Antibody Fv variants against a DUF2513 domain-containing protein

Target, a DUF2513 domain-containing protein from Alphaproteobacteria: MKRDDDLIRCLLLKMEESEYSDYVCSLTIGSEPEEEREYFHLQLLSDAGYVLETGHHSGVFRLTNQGYDYLNTIRDGEIWNKTKVAAKGVGGGTFEIIKDIATAYIKAELKLRLGLDL

Starting Fv, with heavy (HC) and light (LC) chains each numbered sequentially: VH: QVQLVQSGAEVKKPGASVKVSCKASGYTFTNYFMHWVRQAPGQGLEWMGYIDSKIGRIKYNEKFKGKATMTSDTSASTAYMELSSLRSDDTAVYYCARSLNAFSAMNYWGQGTTVTVSS VL: DIVMTQSPSTLSASVGDRVTITCKASQSIALLLAWYQQKPGKAPKLLISDADRLRSGVPSRFSGSGSGTEFTLTISSLQPDDFATYFCQQHLKETQTFGQGTKLEIK

Every structure and effect on binding reported here comes from computation, not experiment.

1. HC N31L + HC Y32H + LC L32K + LC R53D renders the binder far less sticky in the prediction. In the starting design, CDR-H1 residues N31 and Y32 hydrogen-bond to target T28 and E35 respectively, LC L32 rests on target C10 and K14, and LC R53 pairs with target D4. The variant has no reliable pose, so no single substitution can be blamed. The starting design remains the template, the best design so far.

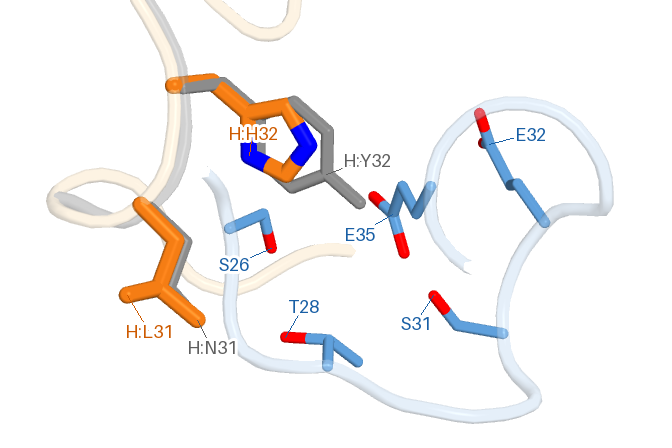
HC Y32H + HC N31L overlaid on the template pose near target T28 and E35, with old side chains gray, new ones orange and target residues blue. Here and below, any dashes link polar atoms that lie close in one sampled model; a bond that most other predictions lack is treated as absent in the text.

2. With HC F103H, the binder is expected to bind far less tightly. This CDR-H3 phenylalanine lies against target K14, E17, S18 and Y23, and its backbone hydrogen-bonds to K14. The variant cannot be placed with confidence, suggesting that the smaller, more polar histidine ring does not supply the same packing in this template.

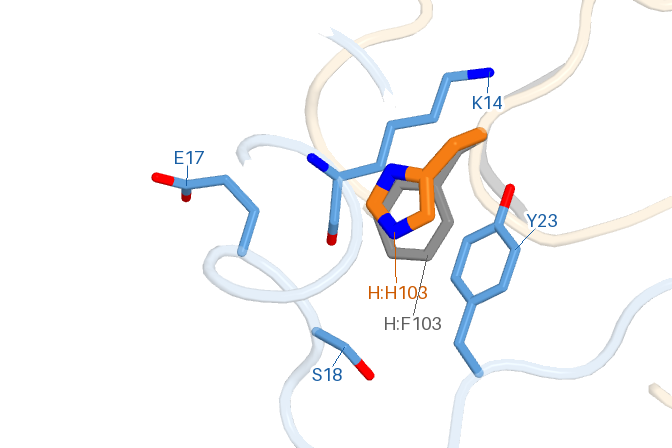
HC F103H overlaid on the template pose among target K14, E17, S18 and Y23.

3. The predicted affinity of the HC R57Y + HC L100F variant decreases sharply. In the template, CDR-H2 R57 touches target Y20 and forms a salt bridge with target D22, while CDR-H3 L100 contacts target S26 and E35. No dependable pose emerges, and the lost charge, the added bulk or both could be responsible.

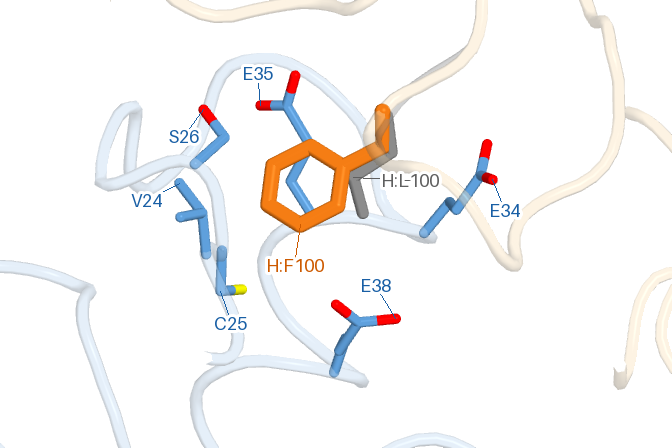
HC L100F overlaid on the template pose near target C25, S26 and E35.

4. Once HC L100Y + LC D52Y is in place, binding is expected to increase relative to the template. HC Y100 keeps the leucine's contacts with target S26 and E35, reaches target C25 and hydrogen-bonds to the S26 backbone, although HC N31 loses its bond to target T28. LC position 52, in CDR-L2, makes no consistent contact before or after. The contacts point toward HC Y100, but its effect is not isolated. Both substitutions enter the template.

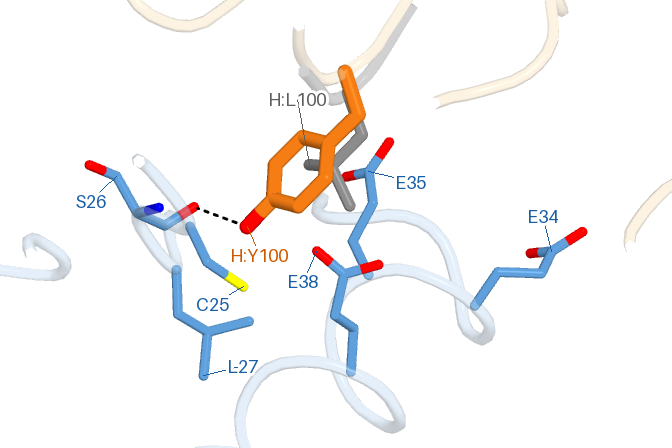
HC L100Y beside target C25, S26 and E35.

5. Here is what LC L31R + LC L92Y does: it greatly lowers predicted affinity. CDR-L1 L31 sits against target D6 and C10, and CDR-L3 L92 against target L13 and E17, all helical residues. A long charged side chain or a broad ring may fit this surface poorly, but the variant's placement is too uncertain to tell.

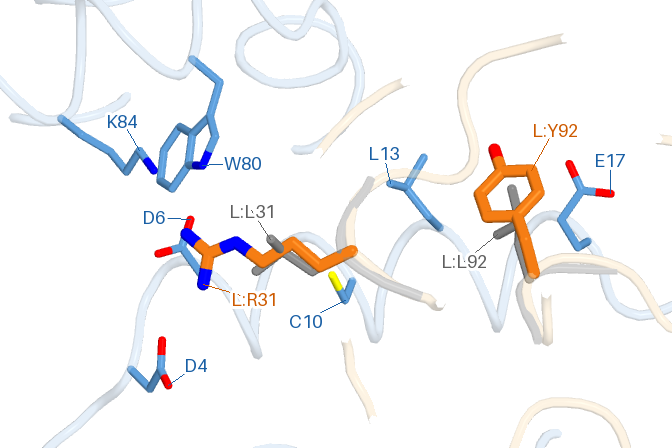
LC L31R + LC L92Y overlaid on the template pose near target D6, C10, L13 and E17.

6. When HC R57E + HC F103M + LC L31Y + LC R53K is introduced into the template, modelled binding is severely weakened. The replaced residues contact target Y20, the K14/Y23 patch, D6/C10 and D4, respectively, and the variant finds no convincing pose. Glutamate near target D22 may be repelled, though the other substitutions could matter as much.

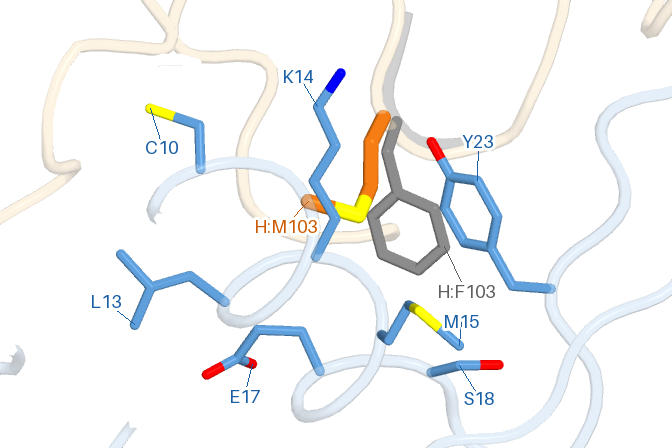
HC F103M overlaid on the template pose among target K14, E17, S18 and Y23.

7. LC R53Y is predicted to render the binder stickier toward the target. The CDR-L2 arginine forms a salt bridge with target D4 but also lies near the positive target R37. Tyrosine gives up the bridge and settles against target E34, and relief of charge repulsion plausibly helps. Elsewhere, LC R55 pairs with target E34, HC F33 meets target V24 and LC L92 meets target K14, while HC F103 loses its backbone hydrogen bond. This variant becomes the template.

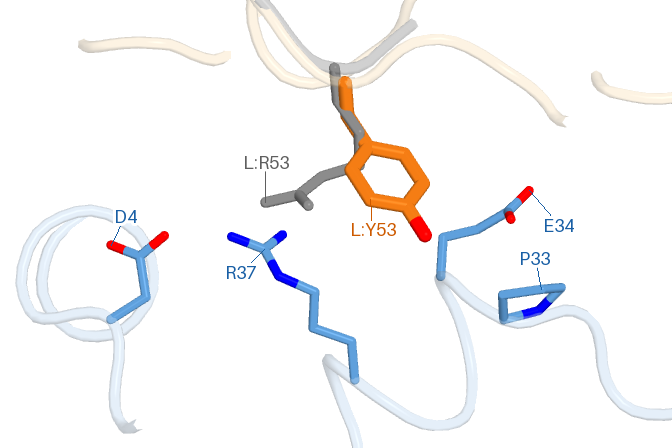
LC R53Y with target D4, E34 and R37.

8. With HC R98L + HC Y100H + LC A30V + LC L92Y, the binder is expected to bind much less tightly. In the template, CDR-H3 R98 forms a salt bridge with target E35, which HC Y100 also touches. LC A30 grazes target R9, C10 and L13, and LC L92 covers target L13, K14 and E17. Leucine cannot keep the salt bridge, but without a trustworthy pose that is only one possible cause.

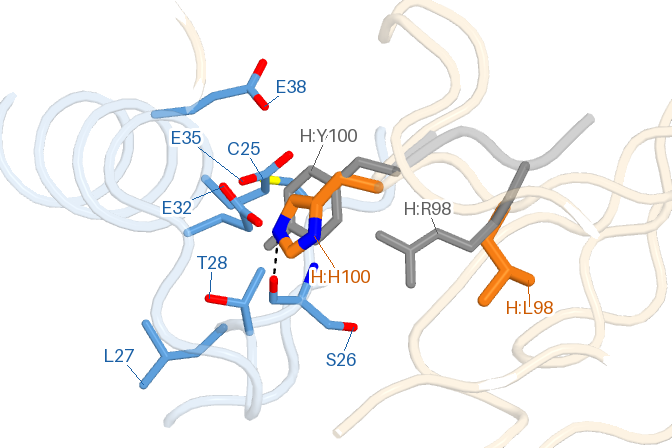
HC Y100H + HC R98L near target C25, S26 and E35.

9. The computed affinity of the HC F103H variant, now built on the updated template, decreases steeply. The pose shifts, and histidine touches target V60 instead of the K14, E17, S18 and Y23 patch that phenylalanine occupies. Packing of HC N31 with target T28 and of LC L92 with target K14 also disappears. The phenyl ring appears to help hold this template in position.

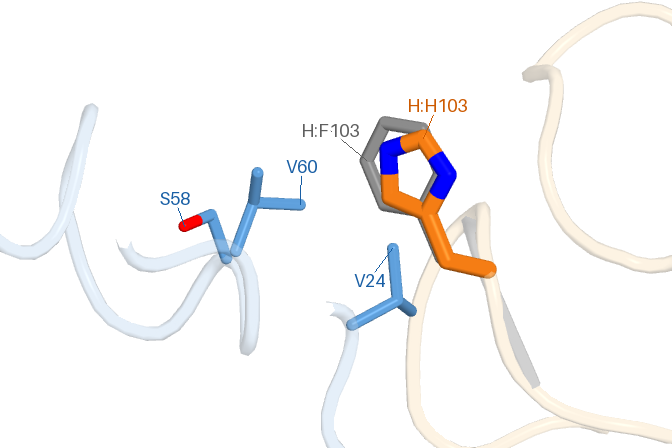
HC F103H near target V24, S58 and V60, with the template overlaid on the variant's pose.

10. Once LC L31I is made, binding is expected to decrease relative to the template. Isoleucine touches target D6 and C10 just as leucine does, so the local contacts do not explain the result. Farther away, HC F103 regains its backbone bond to target K14, but HC F33 parts from target V24 and LC L92 from target K14.

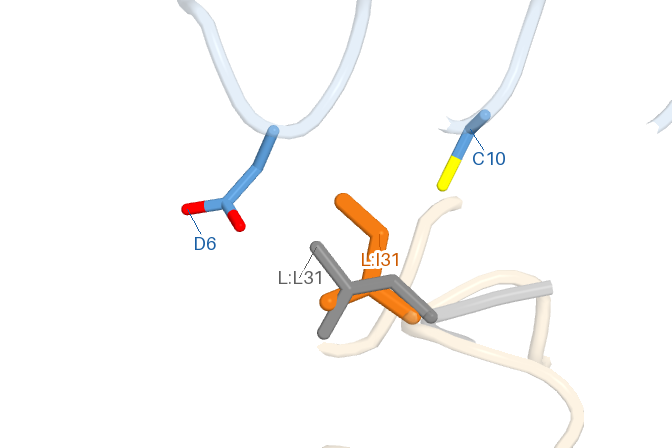
LC L31I beside target D6 and C10.

11. Here is the predicted effect of HC F103H + LC L31I: it lowers affinity by a wide margin. Histidine hydrogen-bonds to target K14 and lies against K14 and E17, but lacks the phenylalanine's contacts with target S18 and Y23. LC I31 keeps target C10 and loses D6. The pose shifts, separating HC R57 from target D22 and costing HC F33 and HC N101 interactions with target V24, so a looser hold on this target loop may contribute.

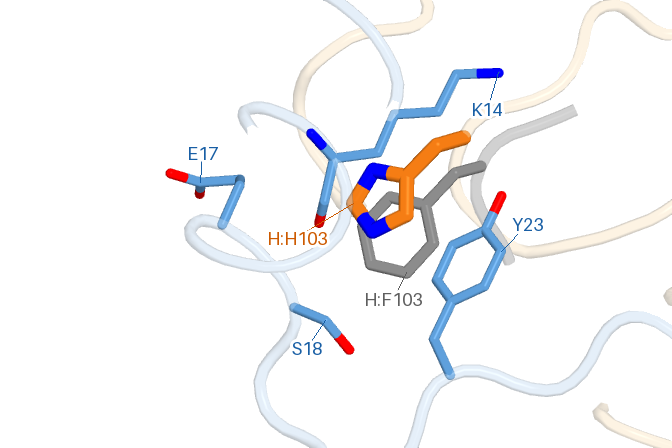
HC F103H with target K14, E17, S18 and Y23.

12. When HC R57Y is introduced into the template, predicted binding is greatly weakened. Arginine both rests on target Y20 and pairs with target D22. Tyrosine could in principle stack on the ring, but offers no positive charge for the aspartate, and the variant has no well-defined pose.

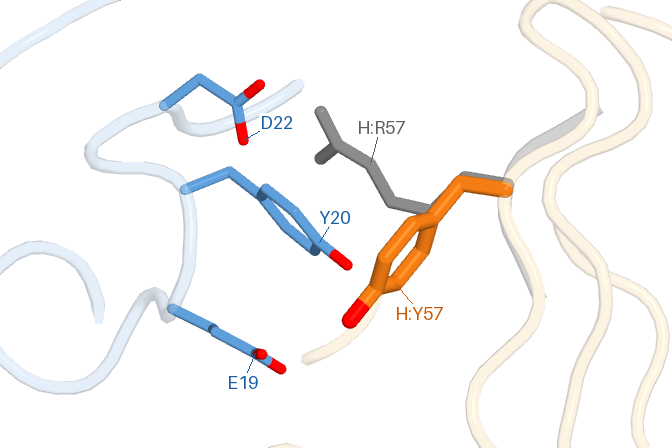
HC R57Y overlaid on the template pose near target E19, Y20 and D22.

13. HC R57L renders the binder far less sticky in the model. Leucine is shorter than arginine and uncharged, and again no reliable pose emerges. Since neither an aromatic nor an aliphatic replacement serves, the site at target Y20 and D22 probably needs arginine's charge, its reach or both.

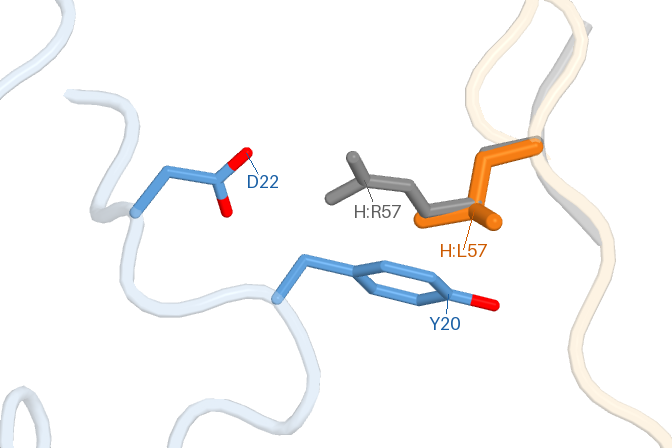
HC R57L overlaid on the template pose beside target Y20 and D22.

14. With HC F103E + LC L32Y, the binder is expected to bind far less tightly. Glutamate contacts target K14 and Y23 but no longer E17 or S18, and the acidic E17 may repel it. LC Y32 retains the leucine's packing with target C10 and K14 and adds hydrogen bonds to the backbone of target C10 and L11. Some packing is gained elsewhere, but LC L92 leaves target L13, LC E94 loses its bond to the target E19 backbone, and HC Y32 stops packing against target E35. The separate effects are unresolved.

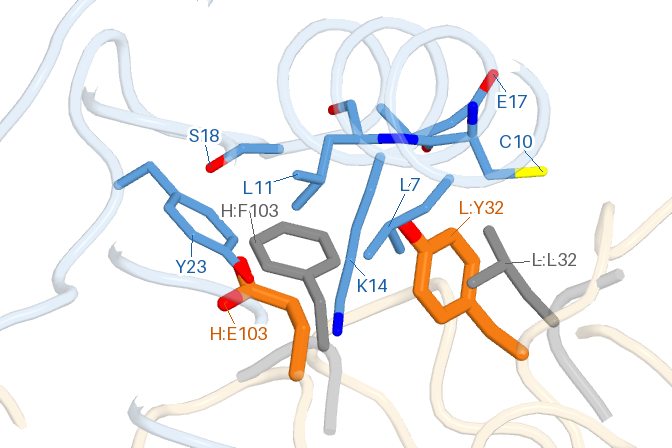
HC F103E + LC L32Y with target C10, L11, K14, E17 and Y23.

15. The predicted affinity of the HC Y100L + HC F103H + LC L31I + LC L32A variant increases. HC L100 keeps target C25 and E35 but gives up the bond to the S26 backbone. HC H103 covers the phenylalanine's whole patch, adding a hydrogen bond to target S18 and a backbone bond to target K14. LC I31 extends to target L7, while LC A32 only brushes target C10 and K14. HC V2 and HC T28 engage target G30 and T28, whereas HC F33 loses target V24 and LC R55 its bridge to target E34. This variant differs from variant 11 only by HC Y100L + LC L32A, so one or both must account for the reversal. Perhaps the small alanine leaves room for histidine to settle around target K14. All four substitutions are kept.

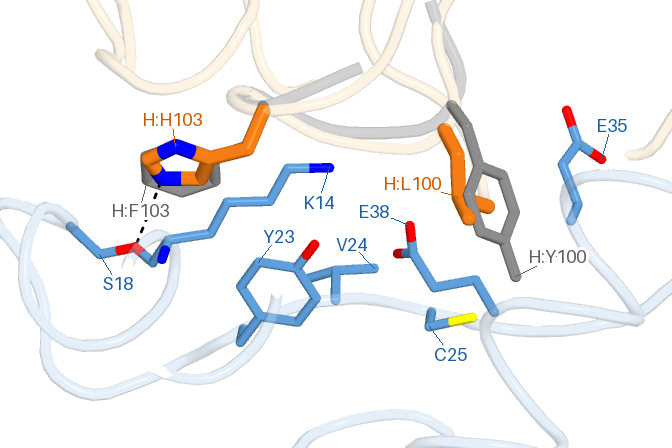
HC F103H + HC Y100L with target K14, S18, Y23, C25 and E35.

Variant 15 is the best overall and is predicted to bind far better than the starting design. It carries HC F103H + LC L31I + LC L32A + LC D52Y + LC R53Y, with HC position 100 back at leucine.

Final Fv: VH: QVQLVQSGAEVKKPGASVKVSCKASGYTFTNYFMHWVRQAPGQGLEWMGYIDSKIGRIKYNEKFKGKATMTSDTSASTAYMELSSLRSDDTAVYYCARSLNAHSAMNYWGQGTTVTVSS VL: DIVMTQSPSTLSASVGDRVTITCKASQSIAIALAWYQQKPGKAPKLLISDAYYLRSGVPSRFSGSGSGTEFTLTISSLQPDDFATYFCQQHLKETQTFGQGTKLEIK

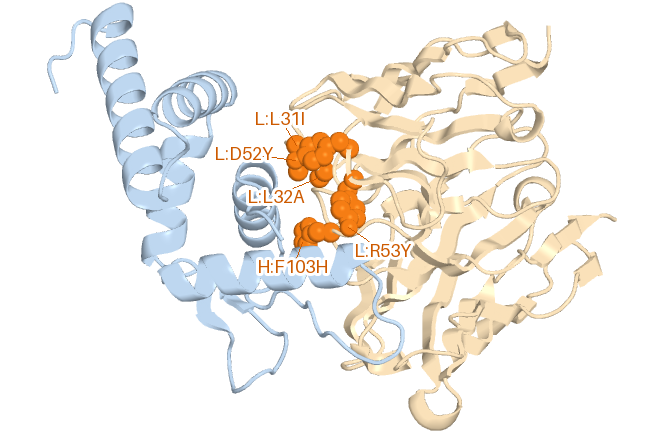
The whole final complex, with the target pale blue, the binder pale orange and side chains that differ from the start as orange spheres.

The predictions favor positive side chains facing the target's acidic residues. The clearest case is HC R57 at target Y20 and D22, where tyrosine or leucine alone is very costly. The final model also pairs HC K59 with target E19, HC R98 with target E35, LC R55 with target E32 and LC K93 with target E17, though none is tested alone. Near target R37, by contrast, neutral tyrosine is preferred over arginine at LC position 53, and the acidic LC D50 pairs with target K14 and R37.

CDR-H3 carries the center of the interface. The predictions favor a ring at HC position 103 that spans target K14, E17, S18 and Y23: phenylalanine in the earlier templates, and histidine only with the accompanying substitutions of variant 15. HC N101 supplies hydrogen bonds around target Y23 and V24, and leucine or tyrosine at HC position 100 covers target C25 and E35. Along the target helix from D6 to E17, the favored designs keep aliphatic residues at LC positions 31, 32 and 92.

The predictions argue against removing the charge at HC position 57 and, less certainly because those substitutions come in groups, against charged or aromatic residues at these aliphatic LC sites. They also favor judging substitutions in combination, since HC F103H and LC L31I each lower modelled affinity alone yet both belong to the best design.